# Substitutions in a nanobody directed at a cupin domain protein

The target is a cupin domain protein from Planctomycetia.

Target sequence: MQQNLFGNIPSSLPDELIETLASGDKVRVERIVSQGHHSAEDFWYDQEEAEWVLLLKGNARLVFQDPAEAVELQPGDYVLIAAHRKHRVDWTAPDTQTIWLAVFFRESTDD

Starting nanobody, numbered sequentially along the chain: QVQLVETGGGLVQPGGSLRLSCAASGFTFSKRAMGWARQVPGKGLEWVSYIDPYGSKAYQDSVKGRFTISRDNAKSTVYLQMNSLKPEDTAVYYCATVGGRFPSDGPGTSWGQGTQVTVSS

This is the structural model for those sequences.
């Protein structure tokens, strides 16, 4: 029944490992494993969903627009990325695996 | 085998519009992220746009507000609507399926053959 976010990770990661752990109508929980993977230069992401992301192991740097911010992450750090907040993953540590727990969800709307 | 076939390129005047299509087969389209990259004459390959299976999108700064990526899972097709085209958008445009949440030229990325877009008076 219990599972471990640090287990069952291949030693070679040509692309990030992305695994859905749970999902509902308005929420998705993912484990993401990076090793040196990062966004292309000047390539900015605009997400329909908000994302709460926790770094469990490793190191990473996120960069945001409007306002411009850079956030260095180490184990235990988390960030809430609002829907449509432009961002990119600037760097993930190349010499270790970086393990993220991401929760994507729809924010309330007054349509 | 993975196959990606781009259509919709051509010659257009500055300020014009084109819509690129990419028909995909050989994989579970609805579970894969898709993207567009371009080879500009005299420059390297650059990623232009990306769309994940959940509808989240990314754009190169130079095309934001002018280009729109979309996908139709029922038709296994990804599109790039290109508006307000400029001469610097002249390039061969390639469709790709991407293995991660970042466009890359790694082994998880498969490419189409490309379609030429030329923006010229």

All structures and outcomes here are computed predictions, and none comes from an experiment.

Step 1. P107Y replaces a proline in the binder's CDR3 that rests against target Pro14. The substitution ranks worse than the starting design, which remains the parent sequence. Tyrosine still meets Pro14 but finds no further partner, so its ring may add bulk without a useful interaction.

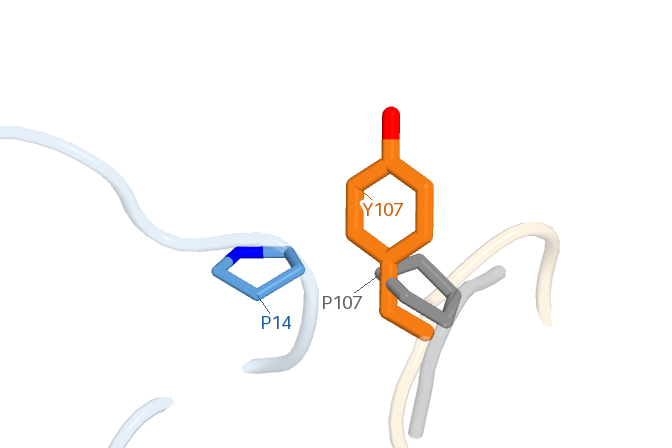
P107Y beside target Pro14, with the old side chain in gray, the new one in orange and target residues in blue. Throughout, dashed lines are the polar contacts of just the one model drawn; a bond that most other predictions lack is treated as absent in the text.

Step 2. Y54F and P103V alter a CDR2 tyrosine lying against target Arg28 and a CDR3 proline touching target Phe43. The pair is predicted to be tolerated, without gain, and is not kept. Both contacts survive, and a backbone hydrogen bond to target Tyr45 passes from binder Arg101 to Val103. The hydroxyl of Tyr54 appears dispensable in this setting.

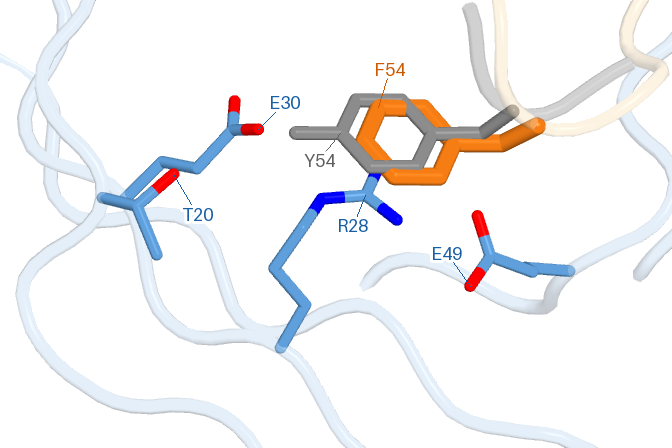
Y54F with target Thr20, Arg28, Glu30 and Glu49.

Step 3. G100K adds a long, positive side chain to a CDR3 glycine that only grazes target Ile18. This is expected to hurt, and the parent sequence stands. The lysine reaches target Asp15 without forming a salt bridge, while binder Pro107 leaves target Pro14. The loop may need the small size or flexibility of glycine here.

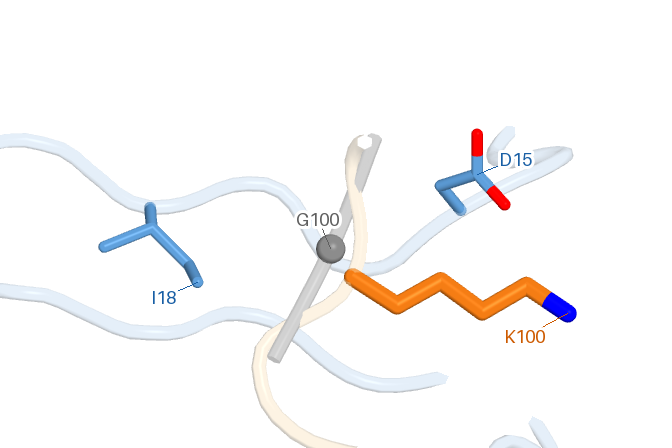
G100K with target Asp15 and Ile18.

Step 4. Y50N and F102M remove aromatic rings from CDR2 and CDR3. Binder Tyr50 lies on target Phe43 and Tyr45, and binder Phe102 sits among target Glu16, His37, His38, Ser39, Tyr45 and Val89. The combination ranks worse and is dropped. No reliable binding arrangement emerges. Lost packing is a plausible cause, but it cannot be assigned to either substitution.

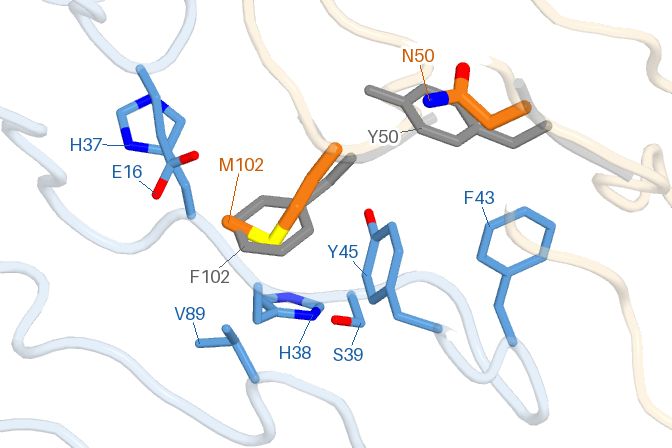
F102M and Y50N with target residues including His37, Phe43, Tyr45 and Val89.

Step 5. Y54Q and P107I change the binder residues facing target Arg28 and Pro14, respectively. Together they are predicted to be damaging, so neither is adopted. Both new side chains keep those partners, and binder Arg101 gains a backbone hydrogen bond to target Glu16. The contacts do not explain the decline.

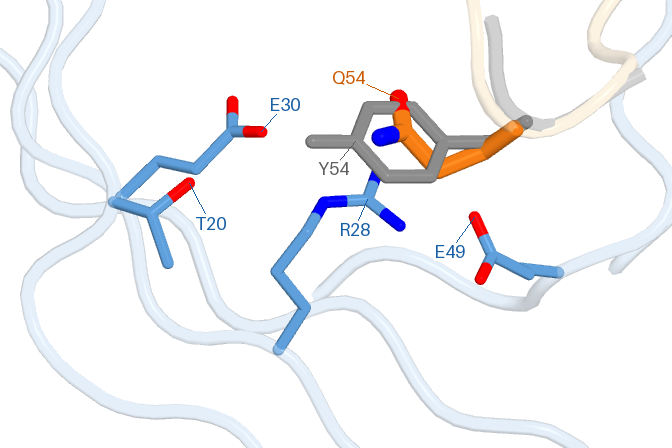
Y54Q with target Thr20, Arg28, Glu30 and Glu49.

Step 6. R101I replaces a CDR3 arginine that forms a salt bridge with target Glu16, lies along Ile18 and Ile32, and makes a backbone hydrogen bond to Tyr45. The variant ranks far worse and is discarded. Its position on the target becomes uncertain. Isoleucine offers a hydrophobic surface but lacks arginine's reach and charge, a combination that probably suits this partly acidic, partly nonpolar site.

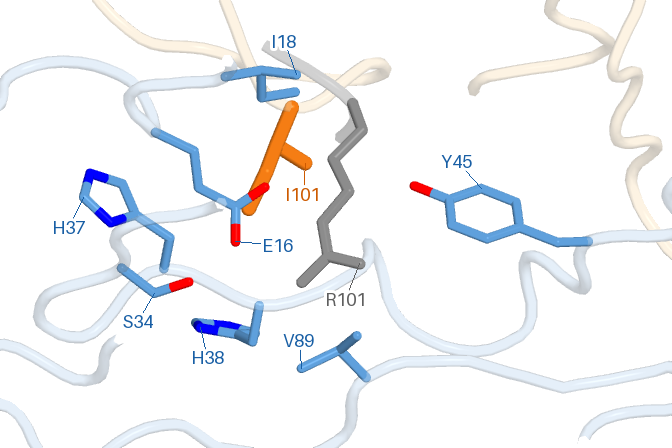
R101I with target residues including Glu16, Ile18 and Tyr45.

Step 7. Y59W changes a CDR2 residue whose backbone pairs with that of target Trp44, and P103V again replaces the proline beside target Phe43. The pair is expected to help and becomes the parent sequence. Trp59 keeps the backbone pairing and also touches target Asp46. Val103 stays on Phe43 and adds a backbone hydrogen bond to target Tyr45, and binder Asp61 is no longer close to the like charge of target Asp42. P103V brought no gain alongside Y54F, which hints at a role for tryptophan, but neither substitution is tested alone.

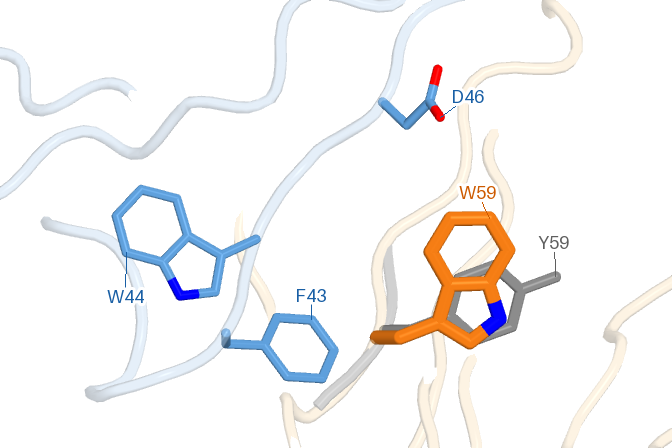
Y59W with target Phe43, Trp44 and Asp46.

Step 8. S56A removes the hydroxyl from a CDR2 serine next to target Gln47. The ranking is essentially unchanged, and serine stays. Alanine preserves the Gln47 contact, suggesting that the hydroxyl contributes little. Binder Arg101 loses its packing against target Glu16 at no evident cost.

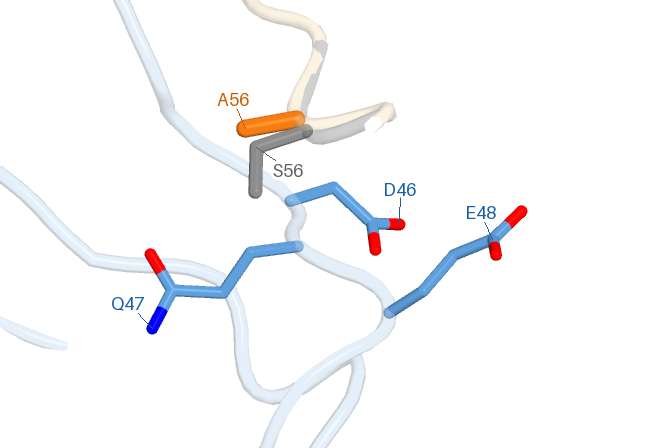
S56A with target Asp46, Gln47 and Glu48.

Step 9. S56N puts an amide in place of the same serine beside target Gln47. It is predicted to be advantageous and joins the parent sequence. Asparagine retains that contact and hydrogen-bonds to the backbone of target Glu48 and Glu49, as well as to the Glu49 side chain. Its longer polar group probably reaches partners that serine cannot. In the framework, binder Asp61 settles against target Trp44 and binder Gln60 leaves target Phe43.

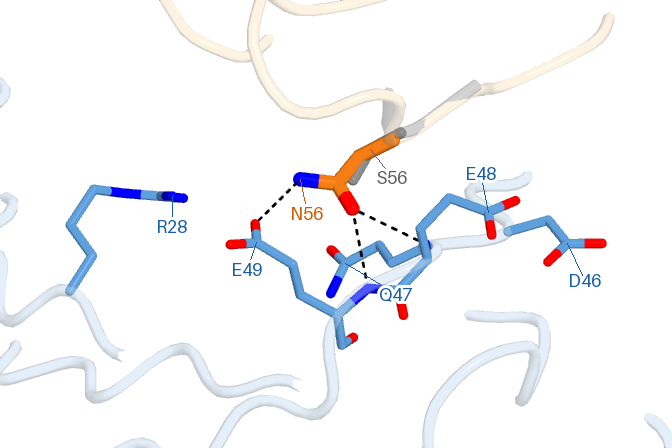
S56N with target Arg28 and the stretch from Asp46 to Glu49.

Step 10. Y54R replaces the binder tyrosine that now contacts target Arg28 and Glu49 and makes a backbone hydrogen bond to target Arg106. The result ranks worse, so tyrosine is retained. The new arginine lies close to Arg28, where like charges probably repel. The position's links to Glu49 and Arg106 disappear, as do the hydrogen bonds from binder Asn56 to Glu49.

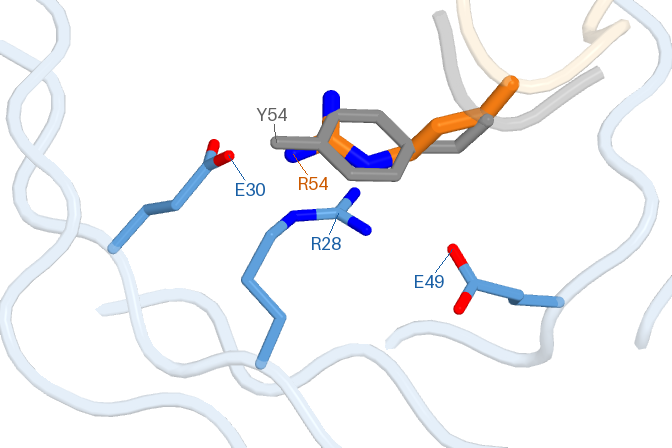
Y54R with target Arg28, Glu30 and Glu49.

Step 11. N56T replaces the binder asparagine bonded to target Glu48 and Glu49, while F102Y adds a hydroxyl to the ring lodged between target Glu16, Tyr45, Val89 and the His37 to Ser39 loop. The pair is predicted to be tolerated but is not carried forward. Thr56 gives up the hydrogen bonds and rests on target Tyr45 and Gln47. Tyr102 keeps Glu16, Tyr45 and Val89 but leaves the loop. Either new packing offsets the losses or those contacts are not essential.

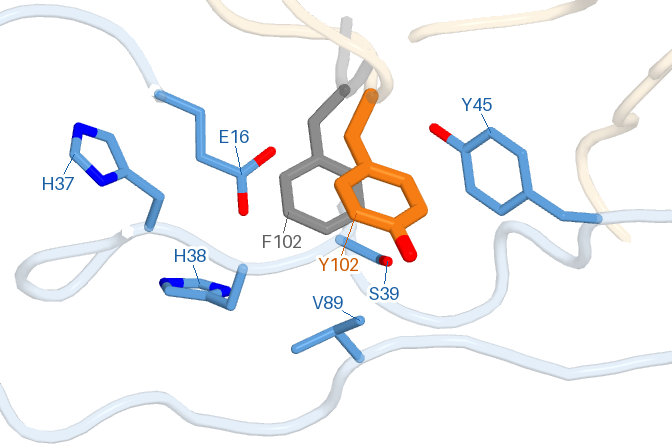
F102Y with target residues including Glu16, His37, Tyr45 and Val89.

Step 12. Y54E introduces a negative charge where the binder tyrosine meets target Arg28, Glu49 and Arg106. The substitution is expected to hurt and is set aside. Glutamate forms a salt bridge with Arg28 but also approaches the negative Glu49, and binder Arg101 loses its salt bridge with target Glu16. With both charges present on this patch, a neutral ring seems to fit better than a side chain of either sign.

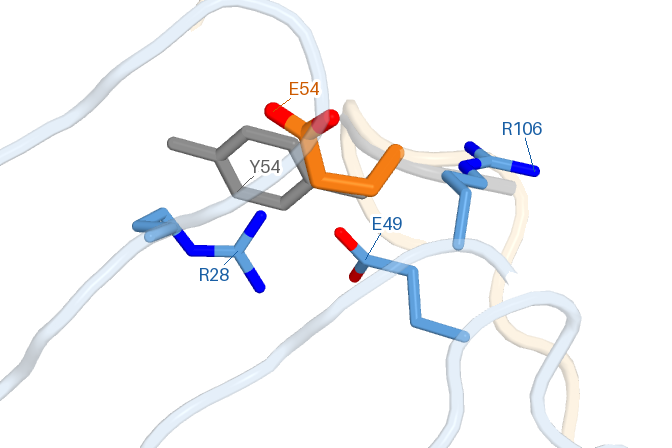
Y54E with target Arg28, Glu49 and Arg106.

Step 13. W59I replaces the binder tryptophan that touches target Asp46 and pairs through its backbone with target Trp44. It ranks level with the parent sequence, which keeps tryptophan. Isoleucine maintains the backbone pairing but loses Asp46. That side-chain contact is therefore unlikely to explain the gain in step 7 on its own.

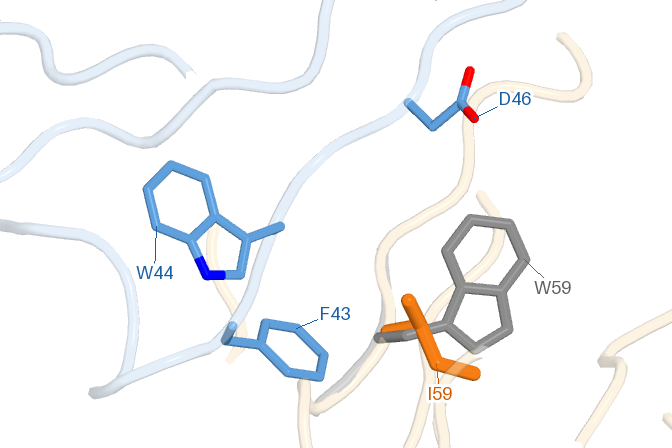
W59I with target Phe43, Trp44 and Asp46.

Step 14. P53K changes a CDR2 proline with no stable target contact, and W59Y restores the original residue opposite target Trp44 and Asp46. This combination is predicted to be damaging and is not kept. Lys53 finds no steady partner, and Tyr59 holds only the backbone pairing. Binder Tyr54 loses target Glu49 and Arg106, and binder Asn56 loses its bond to the Glu49 backbone. Removing proline may loosen CDR2, although the reversion could also be responsible.

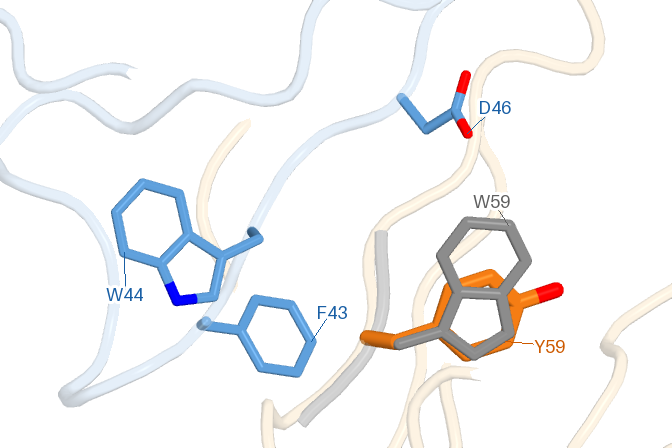
W59Y with target Phe43, Trp44 and Asp46.

Step 15. Y50R replaces the CDR2 ring lying on target Phe43 and Tyr45. No clear change in ranking follows, and the parent sequence is unaltered. Arginine contacts Phe43 alone, and binder Ser104 loses a hydrogen bond to target Asp15. A long side chain with a flat end can apparently stand in for the ring.

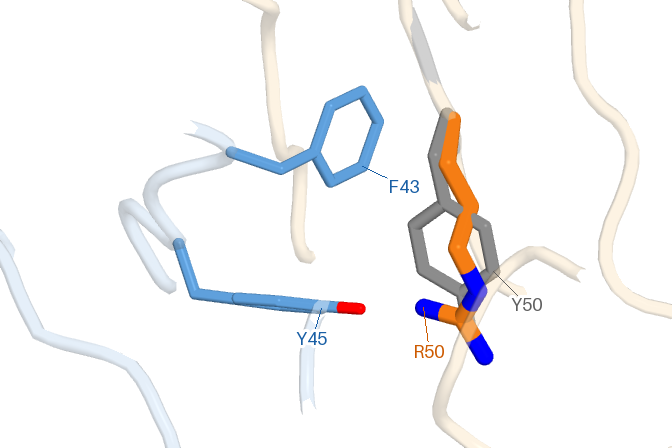
Y50R with target Phe43 and Tyr45.

Step 16. S104N changes that CDR3 serine, which in the parent sequence hydrogen-bonds to target Asp15. The substitution is predicted to be tolerated, with no advantage, and serine remains. Asparagine makes the same bond, so either small polar residue seems adequate.

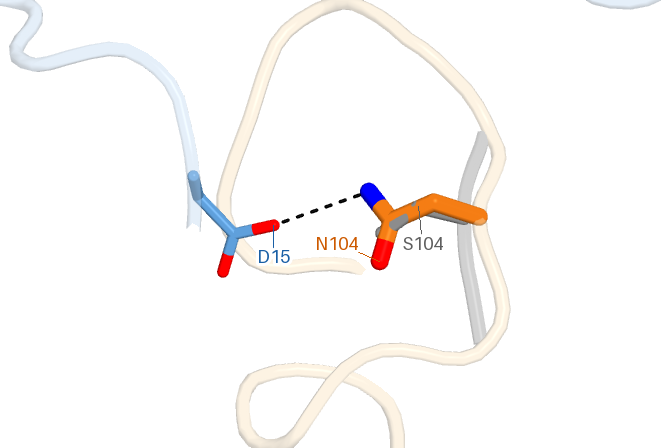
S104N with target Asp15.

Step 17. K57S and W59M alter the CDR2 residues whose backbones pair with target Asp46 and Trp44, respectively. The variant ranks far worse and is abandoned. Both pairings persist, but position 59 loses Asp46, binder Tyr54 loses target Glu49, and binder Ser104 loses target Asp15. Since isoleucine is tolerated at 59, removing a positive charge near the acidic Asp46 and Glu48 is a possible cause. The two substitutions are not separated, however.

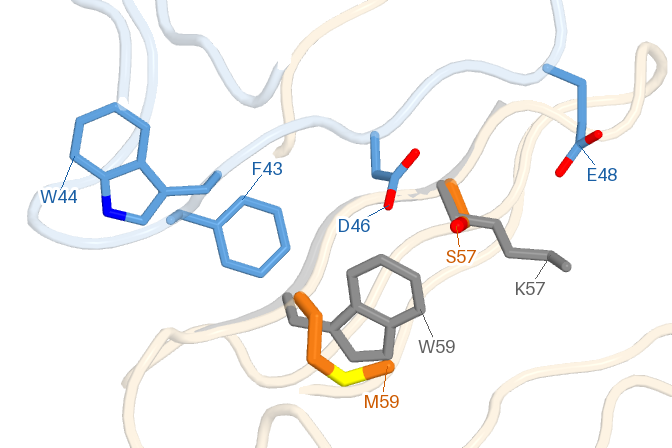
W59M and K57S with target Phe43, Trp44, Asp46 and Glu48.

Step 18. P107R places arginine at the CDR3 position resting on target Pro14. It is expected to help, and the variant becomes the parent sequence. Arginine keeps the Pro14 contact while the loop's other contacts shift. Binder Phe102 gains target Phe43 and a backbone hydrogen bond to Tyr45, and binder Val103 meets target His37. Binder Arg101 loses packing against target Glu16 and Ile32, and Trp59 leaves target Asp46. Tyrosine at 107 ranked worse, as did isoleucine in a pair, so removing proline is probably not enough. A positive charge may suit the nearby acidic Asp15 and Glu16, though Arg107 forms no salt bridge.

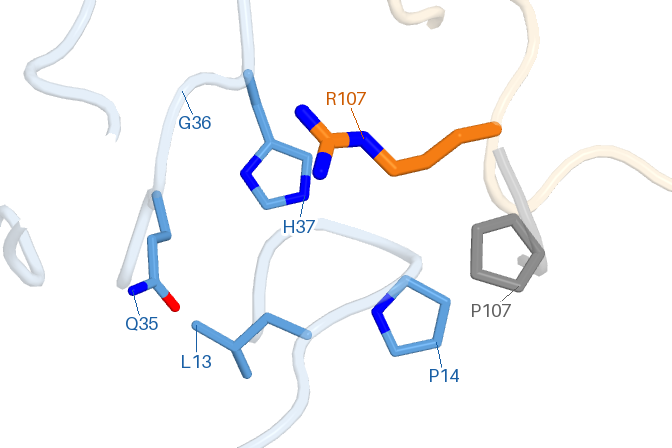
P107R, with the old binder laid onto the new pose, near target Leu13, Pro14, Gln35, Gly36 and His37.

Step 19. T109H changes a CDR3 threonine that has no lasting contact with the target. The variant ranks worse, and threonine is retained. Histidine also has no steady partner, yet binder Phe102 loses target Phe43 and its bond to Tyr45 while regaining Glu16. The effect is probably indirect, through the shape of the loop.

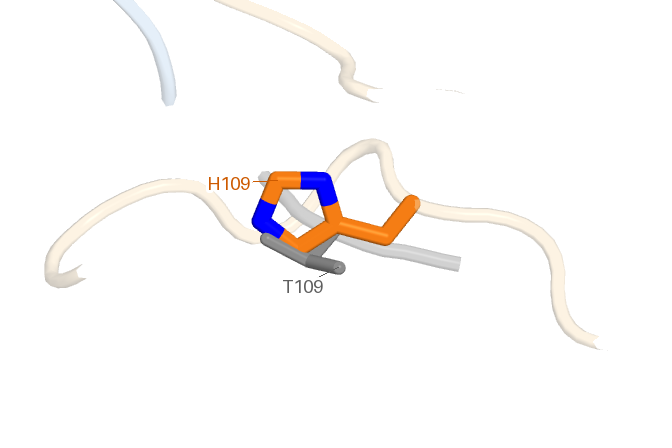
T109H, with no target residue close enough to be drawn.

The best design is the parent sequence from step 18, carrying S56N, Y59W, P103V and P107R. It ranks far better than the start, and its interface is predicted with confidence.

Final sequence: QVQLVETGGGLVQPGGSLRLSCAASGFTFSKRAMGWARQVPGKGLEWVSYIDPYGNKAWQDSVKGRFTISRDNAKSTVYLQMNSLKPEDTAVYYCATVGGRFVSDGRGTSWGQGTQVTVSS

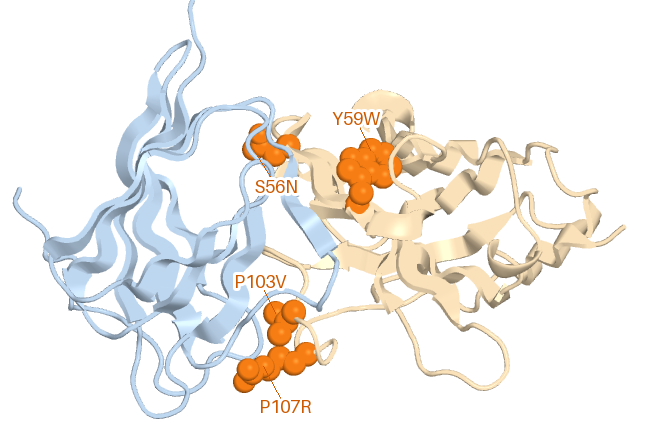
The final complex, with the target in pale blue, the binder in pale orange and side chains that differ from the start as orange spheres.

The predictions favor a binder that pairs its backbone with the target stretch from Asp42 to Asp46, through positions 57, 59 and 61, and covers target Phe43 and Tyr45 with Trp47, Tyr50, Ala58 and Phe102. Arginine can serve at 50, tryptophan or isoleucine at 59, and tyrosine at 102, the last tested only with Thr56. Elsewhere in CDR2, they favor a neutral aromatic ring at 54, between target Arg28 and Glu49, and asparagine over serine or alanine at 56, within reach of target Glu48 and Glu49. In CDR3, they favor Arg101 for its salt bridge with target Glu16, arginine at 107 beside target Pro14, and a small polar residue at 104.

The predictions argue most clearly against replacing Arg101 with isoleucine and against combining Ser57 with Met59. They also disfavor either charge at 54, lysine at 100, tyrosine at 107, histidine at 109 and the joint loss of the rings at 50 and 102. Pro53 and Lys57 are best retained, although each is tested only as part of a pair.